# An antibody Fv against a Psychrobacillus cupin domain-containing protein

Target sequence: MEYELLSPSSGKQMSFFKMIVSPGDGTEDPLMFHGGEECGFMLVGSLRLEIEGEVYFIDEGDSIYFDSSLPHRFTNDGDTNAVAVWTMTHSF

Starting Fv, numbered sequentially along each chain: VH: QVQLVQSGAEVKKPGSSVKVSCKASGYTSTSSVSNWVRQAPGQGLEWMGEINSQIGVVYYNEKFKAKATITADKSTSTAYMELSSLRSEDTAVYYCARGPKGNPSILEYWGQGTTVTVSS VL: DIQMTQSPSSLSASVGDRVTITCRASQDINKFLNWYQQKPGKAPKLLIYYATRLQSGVPSRFSGSGSGTDFTFTISSLQPEDIATYFCQQAEYLPYTFGGGTKVEIK

The two are predicted to dock like this:
Amino acid sequence: MEYELLSPSSGKQMSFFKMIVSPGDGTEDPLMFHGGEECGFMLVGSLRLEIEGEVYFIDEGDSIYFDSSLPHRFTNDGDTNAVAVWTMTHSF
Amino acid sequence: QVQLVQSGAEVKKPGSSVKVSCKASGYTSTSSVSNWVRQAPGQGLEWMGEINSQIGVVYYNEKFKAKATITADKSTSTAYMELSSLRSEDTAVYYCARGPKGNPSILEYWGQGTTVTVSS
Amino acid sequence: DIQMTQSPSSLSASVGDRVTITCRASQDINKFLNWYQQKPGKAPKLLIYYATRLQSGVPSRFSGSGSGTDFTFTISSLQPEDIATYFCQQAEYLPYTFGGGTKVEIK
């Protein structure tokens, strides 16, 4: 996975970044959980998100919001790069 | 196996600066977030700040924001902390720590510590 | 910043005793509470994460409980090698903060 920081490099509470997820890449193991909140918006492609055992698919133009304390992971199950903008109120 | 190896002990005069390094080796799936924790002699632990080397964001404990500058070199898996304008109260052991991938706040991996002694 | 009030600051117990250490957070931190053991001259060692989860390779006599603001760390049967200082750490909000520590000794 590749990241581009869009917010200032010295943050207080938030980061805002672009991420590029190659086919088959993601955060599948282990499940992520940490303090804070997350919000994402898909620019290109799709991601499969698992949040607290429920599976969501976000496609180009979709958004998602969740509490980061819920166990979560995402993967690009597609054939092309997935590109999203993401913001978090905690480090990951 | 994961190892965090820190630079060696430093003896510094007041007013000088010191740059501590922390190199990660032997494991490719730790979190990209390097944390810095200080422990003054006989005292508890204080979190100083962290850097996410993948996205390039740094968070400081406001207590140390004027004292510390945290950087990283992603190509060498090395985090750095520079302490400026050293005073005797900056005498402490400084640890780097990392969490497992996906859970950066769980400080599973610790460096051996770097003792910085500030004396005239 | 979240204050972590850890008690007691020190204790002395016999081998085989049950030892209990508490941490109280100044606000709700969910279960984002870790426990560390530190022996003299050594870096802290993670024992418990997410309030209740035992780190791999840590003996089962160590356990954690609690959520919200009140957390407990227990050694069910104190062993000589458990002589150390123990710290809690909240991991919900930046800056992360540690309890003041509990020094455990054998009497």
């Amino acid at each position: 996975m590749e990241y581009e920081l869009l917010s200032p490099s010295s943050g207080k509470q938030m980061s805002f970044f672009k991420m590029i997820v190659s086919p088959g890449d993601g955060t599948e193991d282990p499940l992520m959980f940490h303090g804070g909140e997350e919000c994402g918006f898909m620019l290109v492609g799709s991601l499969r998100l698992e949040i607290e055992g429920e599976v969501y698919f976000i496609d180009e133009g979709d958004s998602i919001y969740f509490d980061s304390s819920l166990p979560h992971r995402f993967t690009n199950d597609g054939d092309t790069n997935a590109v999203a903008v993401w913001t978090m109120t905690h480090s990951f | 196996q994961v190892q965090l190896v820190q630079s060696g002990a430093e003896v510094k005069k007041p007013g000088s600066s010191v740059k501590v390094s922390c190199k990660a080796s032997g494991y490719t799936s730790t979190s990209s977030v390097s944390n810095w924790v200080r422990q003054a002699p006989g005292q508890g632990l204080e979190w100083m700040g962290e850097i996410n080397s993948q996205i390039g964001v740094v968070y400081y404990n406001e207590k140390f924001k004027a004292k510390a500058t945290i950087t990283a070199d992603k190509s060498t898996s090395t985090a750095y902390m520079e302490l400026s304008s050293l005073r005797s109260e900056d005498t402490a052991v400084y640890y780097c720590a990392r969490g497992p991938k996906g859970n950066p706040s769980i400080l599973e991996y610790w460096g051996q510590g770097t003792t910085v002694t500030v004396s005239s | 910043d979240i204050q972590m009030t850890q008690s007691p600051s020190s204790l002395s117990a016999s081998v085989g005793d049950r030892v209990t250490i508490t941490c109280r957070a100044s606000q709700d931190i969910n279960k984002f509470l870790n426990w560390y053991q530190q022996k003299p001259g050594k870096a802290p060692k993670l024992l418990i994460y997410y309030a209740t989860r035992l780190q791999s390779g840590v003996p089962s006599r160590f356990s954690g409980s609690g959520s919200g603001t009140d957390f407990t760390f227990t050694i069910s049967s104190l062993q000589p090698e458990d002589i150390a200082t123990y710290f809690c750490q909240q991991a919900e909000y930046l800056p992360y903060t540690f309890g003041g520590g509990t020094k455990v000794e054998i009497k």

All structures and binding outcomes here were predicted, with no experimental measurement behind them.

## CDR-H2 and the light-chain loops

The first mutant was VH Val58→Gln + VL Glu92→Leu. The valine had made backbone hydrogen bonds with target Ser9 and Gly11, and the glutamate with target His90. The pair seemed not to matter for predicted binding, so the starting design remained the baseline. VH Gln58 traded the Gly11 bond for one to target Ser10, perhaps an even exchange, while VL Leu92 only grazed the target.

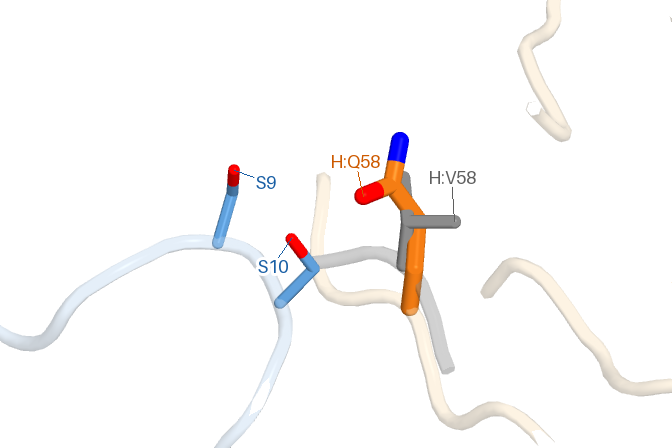
VH Val58→Gln beside target Ser9 and Ser10, with the old side chain gray, the new one orange and the target blue. Only one of the repeated predictions is pictured each time, with dashes for its possible hydrogen bonds; a bond that most other predictions lack is treated as absent in the text.

In VL Arg53→His + VL Tyr96→Phe, the arginine had brushed target Phe33, and the tyrosine had lain against target His90 and hydrogen-bonded to it. Predicted engagement persisted essentially unchanged. VL His53 made no lasting contact, and VL Phe96 kept the ring contact, suggesting that the hydroxyl was dispensable.

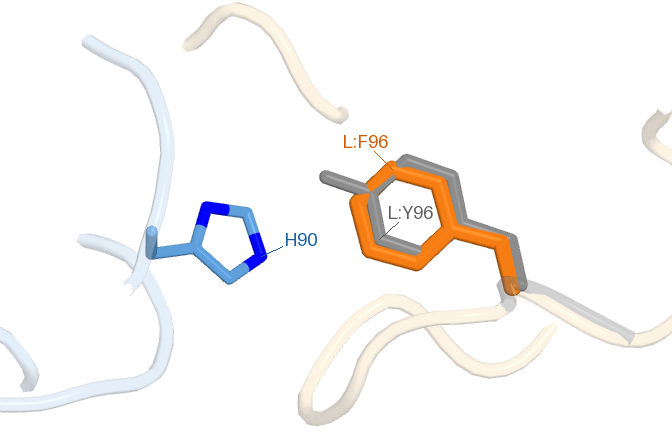
VL Tyr96→Phe beside target His90.

VH Tyr59→Leu + VL Arg53→Tyr changed the same arginine and a tyrosine that had covered target Gly11, Lys12 and Gln13 and bonded to the Met14 backbone. In the prediction, this mutant greatly underperformed the baseline. No reliable pose emerged. Leucine lacks both ring and hydroxyl, a plausible though unisolated cause.

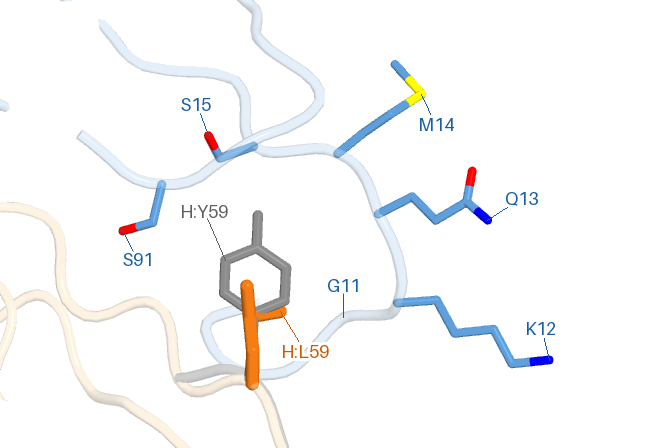
VH Tyr59→Leu near target Gly11 through Ser15.

In VH Ile55→Thr + VL Phe32→Met, the isoleucine had touched target Tyr3, Phe17 and Phe92, and the phenylalanine target Phe33, His34, Gly35 and Ser69. The modelled hold stayed about as it was. VH Thr55 reached only Tyr3, but flexible VL Met32 retained all its partners except Gly35. New CDR-H3 contacts with target Phe33 may have compensated.

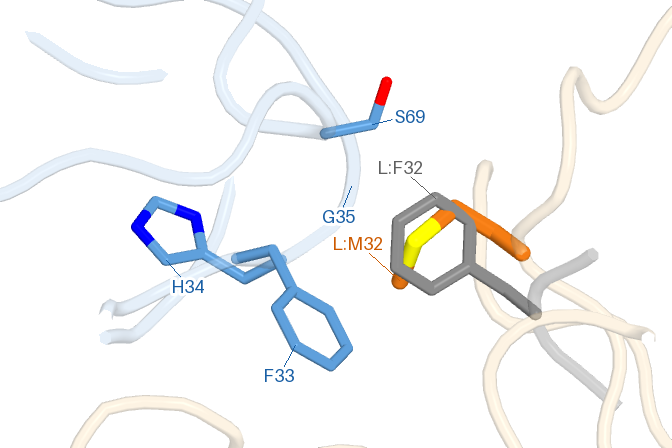
VL Phe32→Met beside target Phe33, His34, Gly35 and Ser69.

VH Ile55→Val + VH Gly102→Ile altered that isoleucine again, along with a glycine that had skimmed target Met32, Phe33 and His34. Computed binding was far weaker than the baseline's. The complex could not be placed with confidence; a branched side chain may have crowded the CDR-H3 loop.

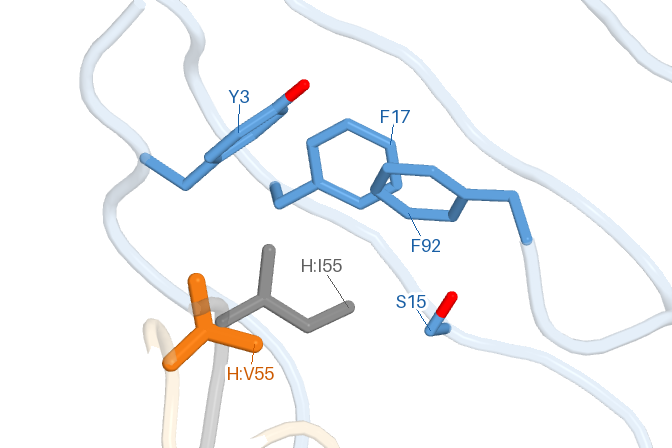
VH Ile55→Val, laid onto the earlier design's pose, near target Tyr3, Phe17 and Phe92.

In VH Gln54→Asp + VH Val57→Ile, the original residues had rested against target Tyr3 and Leu5, respectively. Set against the baseline, predicted binding was superior, and both mutations were carried forward. VH Asp54 still met Tyr3, while VH Ile57 spanned target Leu5 and Ser15. Its extra carbon may have improved the fit, although neither mutation was tested alone.

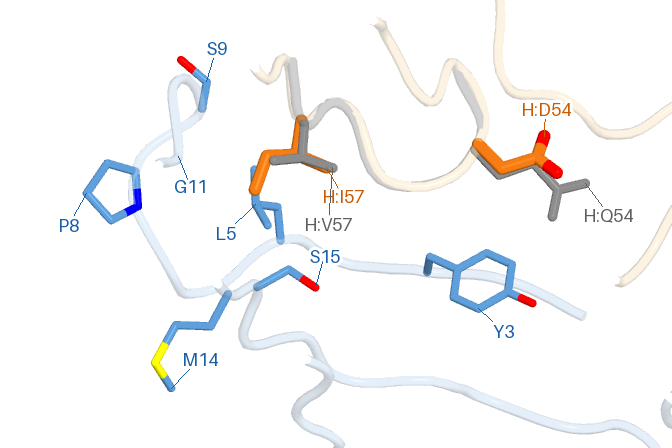
VH Val57→Ile + VH Gln54→Asp near target Tyr3, Leu5 and Ser15.

## Around target Phe33 and His90

VH Gly102→Ala + VL Leu94→Arg replaced the CDR-H3 glycine and a leucine that had leaned on target His90. The pair appeared to make little difference to predicted binding. VH Ala102 formed a backbone hydrogen bond with target Phe33, and VL Arg94 bonded to target Gln13 while still touching His90. The cost of desolvating polar groups may have offset these gains.

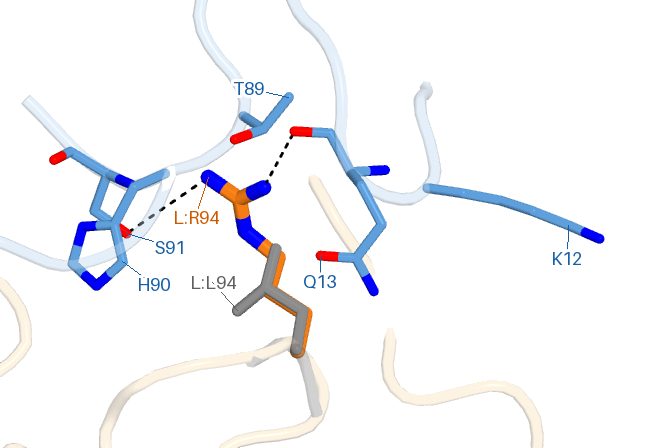
VL Leu94→Arg near target Gln13 and His90.

In VH Asp54→Tyr + VH Tyr59→His, the aspartate had touched target Tyr3, and the tyrosine target Gly11 through Met14. Predicted engagement waned sharply. No dependable pose was found. Histidine may have been too short to replace the tyrosine's backbone bond, though added bulk at VH 54 could also have interfered.

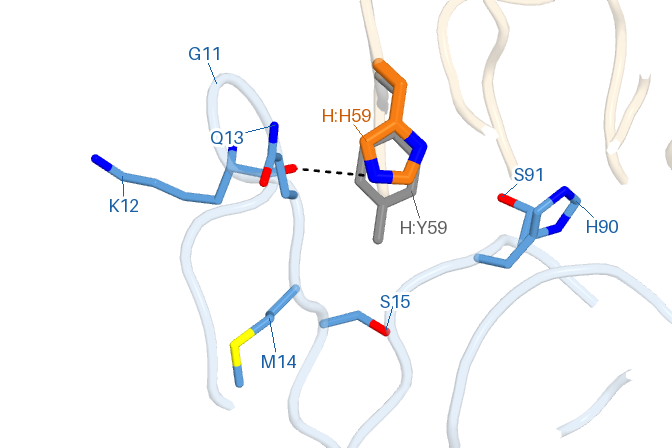
VH Tyr59→His near target Gly11 through Ser15.

VL Tyr49→Arg + VL Tyr93→Phe changed a framework residue without persistent target contact and a loop residue that had grazed target His90. Modelled binding fell far below the baseline. Neither new residue engaged the target steadily, and VH Asn103 lost its packing against target Phe33. These small changes did not explain so large a decline.

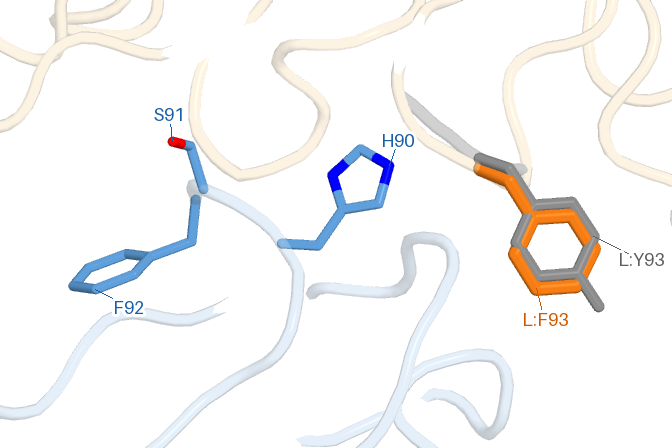
VL Tyr93→Phe near target His90, Ser91 and Phe92.

In VH Ile55→Val + VL Phe32→Tyr, the isoleucine had contacted target Tyr3, Leu5 and Phe17, and the phenylalanine target Phe33 through Gly35 and Ser69. The predicted hold was looser. VH Val55 exchanged target Phe17 for Phe92, while VL Tyr32 kept its neighbours and added a bond to the target His34 backbone. That bond may not have repaid the burial of a hydroxyl, or the valine may have fitted less well.

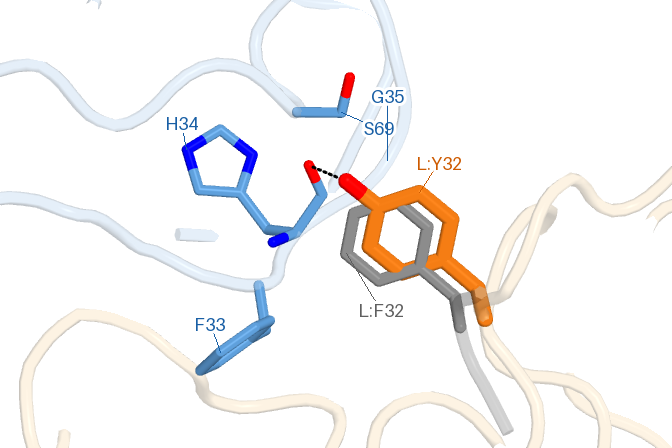
VL Phe32→Tyr beside target Phe33, His34, Gly35 and Ser69.

## The target's Ser9 loop and C-terminal tail

In VH Val58→Ile + VL Glu92→Phe, the valine had bonded through its backbone to target Ser9 and Gly11 and touched Ser10. In this baseline, the glutamate had only skirted target Gly35, Gly36 and His90. Computed binding was stronger, and the mutant became the new baseline. VH Ile58 preserved both bonds. VL Phe92 took over target Gly35 from VL Phe32 and made a backbone bond to His90. A flat ring plausibly suited the backbone that glycine leaves exposed, though the two mutations were not separated.

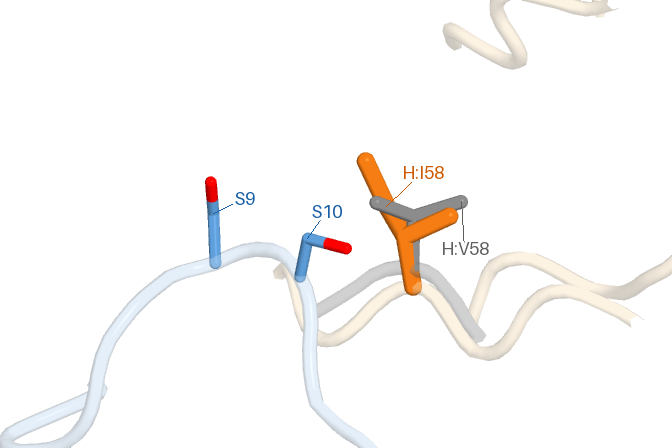
VH Val58→Ile beside target Ser9 and Ser10.

VH Glu50→Tyr + VL Tyr93→Arg removed a hydrogen-bond partner of target Ser91 and the tyrosine bordering target His90. Predicted binding was markedly inferior. VH Tyr50 bonded to His90 instead, and VL Arg93 reached target Ser91 and Phe92. Meanwhile, CDR-H2 lost contacts with target Gly11 and Phe92, suggesting that the new interactions came at the expense of established ones.

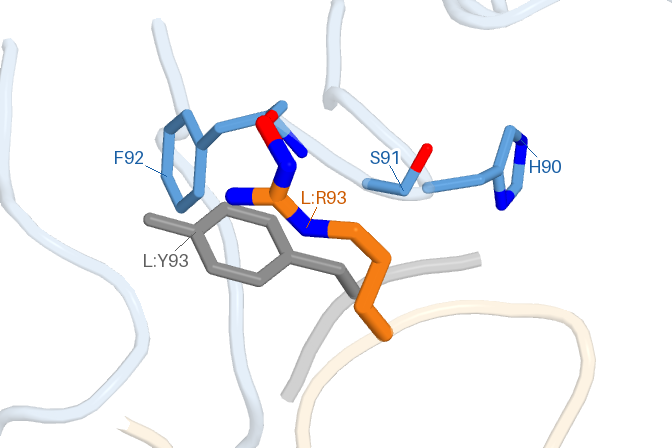
VL Tyr93→Arg beside target His90, Ser91 and Phe92.

In VH Gly56→Thr + VL Phe32→Val, the glycine had lightly touched target Leu5 and Ser9, and the phenylalanine had covered target Phe33, His34 and Ser69. The pair seemed to hurt predicted binding badly. The pose shifted, VH Thr56 gained nothing, and VL Val32 retained only Phe33. Unlike methionine, valine was probably too short to span this patch.

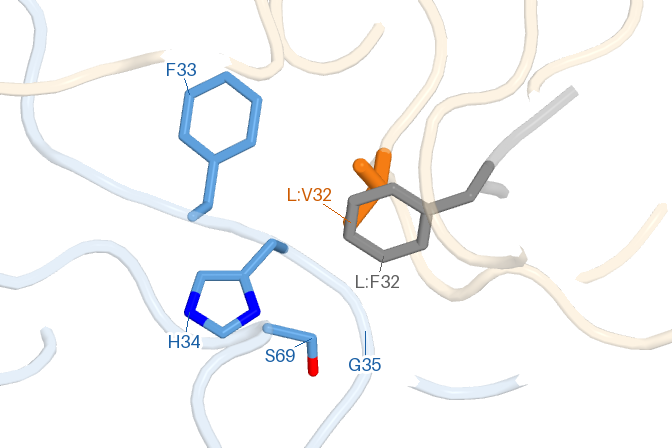
VL Phe32→Val near target Phe33, His34, Gly35 and Ser69.

In VH Asn103→Ser + VL Phe92→Trp, the asparagine had lain against target Phe33, and the phenylalanine had engaged target Gly35 and His90. Modelled engagement declined. VH Ser103 swapped packing for a hydrogen bond to the Phe33 backbone. VL Trp92 touched target Gly35 and Ser69 but lost the His90 bond, perhaps because its larger ring sat differently.

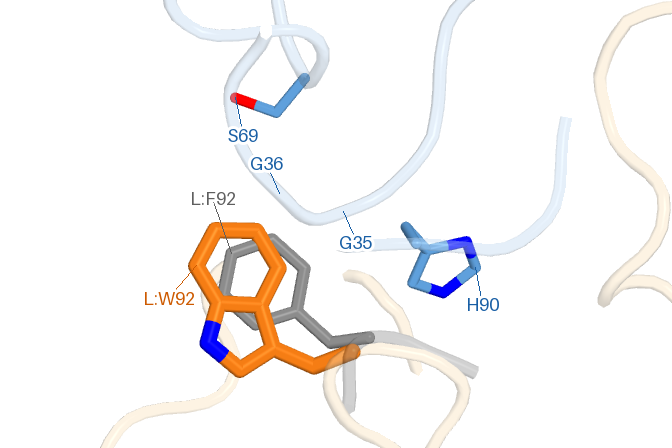
VL Phe92→Trp near target Gly35, Ser69 and His90.

VH Ile55→Glu + VL Phe92→Tyr changed the same phenylalanine and the isoleucine nestled among target Tyr3, Leu5, Phe17 and Phe92. This mutant was predicted to underperform the baseline severely. In a shifted pose, VH Glu55 kept only Tyr3, and VL Tyr92 touched target Gly35 and Ser91 without the His90 bond. Since neutral threonine had been tolerated at VH 55, charge in this hydrophobic patch was a likely liability.

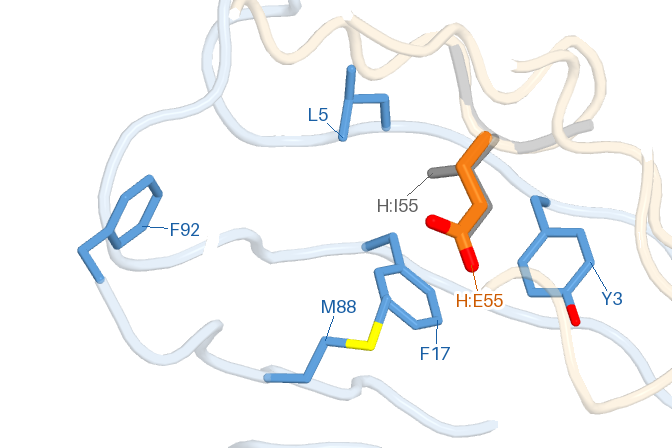
VH Ile55→Glu near target Tyr3, Leu5, Phe17 and Phe92.

In VH Tyr59→Phe + VL Phe92→Ile, the tyrosine had lined target Gly11 through Met14 and bonded to the Met14 and Ser15 backbone, while the phenylalanine had covered target Gly35. The computed hold loosened. VH Phe59 contacted target His90 and Ser91 instead, suggesting that the hydroxyl had anchored the ring. VL Ile92 scarcely reached Gly35 or His90.

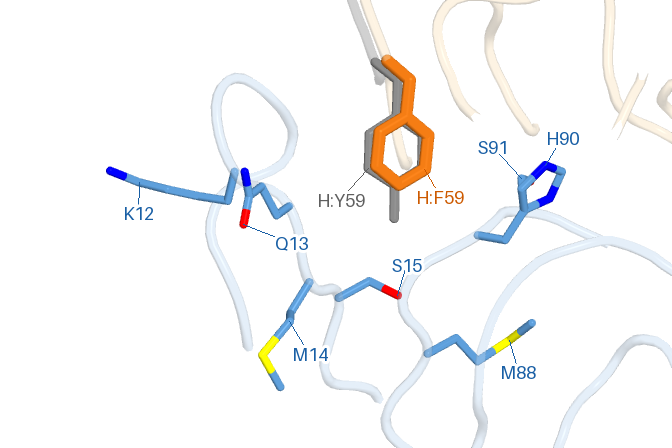
VH Tyr59→Phe near target Met14, Ser15, His90 and Ser91.

In VH Glu50→Pro + VH Ile58→Thr, the glutamate had bonded to target Ser91, and the isoleucine's backbone to target Ser9 and Gly11. Predicted binding was weaker. VH Pro50 met target Phe92 but could not replace the Ser91 bond. VH Thr58 touched target Ser10 and lost the Gly11 bond; glutamine had lost it without evident penalty, which pointed tentatively to the proline.

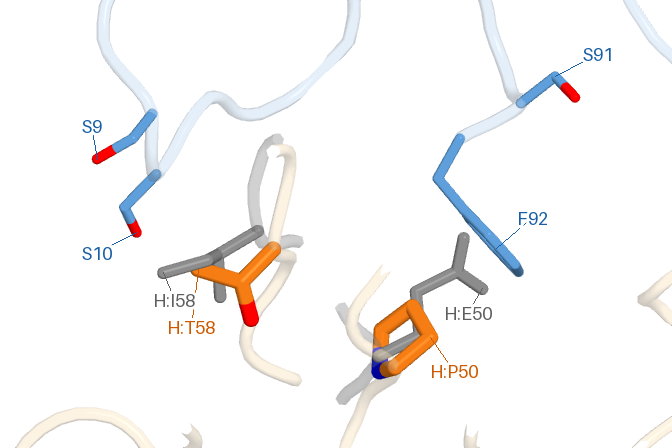
VH Ile58→Thr + VH Glu50→Pro near target Ser9, Ser10, Ser91 and Phe92.

In VH Pro104→Val + VL Phe92→Thr, the proline had rested against target Phe92, and the phenylalanine against target Gly35. Compared with the baseline, modelled binding was far inferior. The pose moved, leaving VH Val104 brushing target His34 and VL Thr92 brushing target Ser91. VH Ile55 also lost target Phe92, so the target's tail had probably lost its hydrophobic seat.

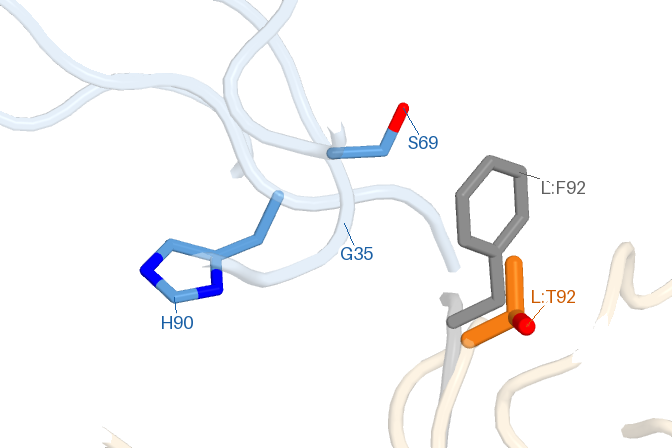
VL Phe92→Thr near target Gly35, Ser69 and His90.

## The interface as a whole

The best design carried VH Gln54→Asp + VH Val57→Ile + VH Val58→Ile + VL Glu92→Phe. It was predicted to bind far better than the starting Fv, with moderate confidence in the modelled interface.

Final sequence: VH: QVQLVQSGAEVKKPGSSVKVSCKASGYTSTSSVSNWVRQAPGQGLEWMGEINSDIGIIYYNEKFKAKATITADKSTSTAYMELSSLRSEDTAVYYCARGPKGNPSILEYWGQGTTVTVSS VL: DIQMTQSPSSLSASVGDRVTITCRASQDINKFLNWYQQKPGKAPKLLIYYATRLQSGVPSRFSGSGSGTDFTFTISSLQPEDIATYFCQQAFYLPYTFGGGTKVEIK

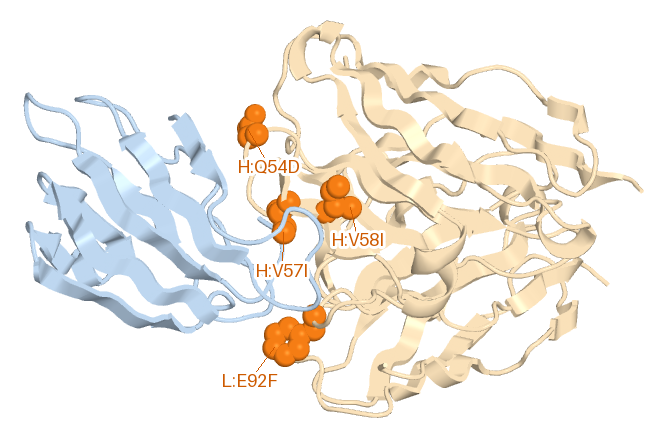
The final complex, with the target pale blue, the Fv pale orange and side chains differing from the start as orange spheres.

The predictions favored hydrophobic CDR-H2 side chains, with VH Ile55 among target Tyr3, Leu5, Phe17 and Phe92, and VH Ile57 across Leu5 and Ser15. Beside them, the VH Ile58 backbone paired with target Ser9 and Gly11, and VH Tyr59 supplied both a ring and a hydroxyl. At the target's tail, they favored VH Glu50 bonding to Ser91, VH Asn52 bonding to the Phe92 backbone, VH Pro104 against Phe92 and an aromatic VL 96 against His90. Target Phe33 through Gly35 was best served by phenylalanine at VL 92 and a long nonpolar side chain at VL 32.

Because mutations came in pairs, individual blame remained uncertain. Still, the predictions argued against charge at VH 55, bulk at VH 102, a short side chain at VL 32, and replacing VH Glu50, VH Tyr59, VL Phe92 or VL Tyr93. Added hydrogen bonds alone were no guarantee of tighter predicted binding.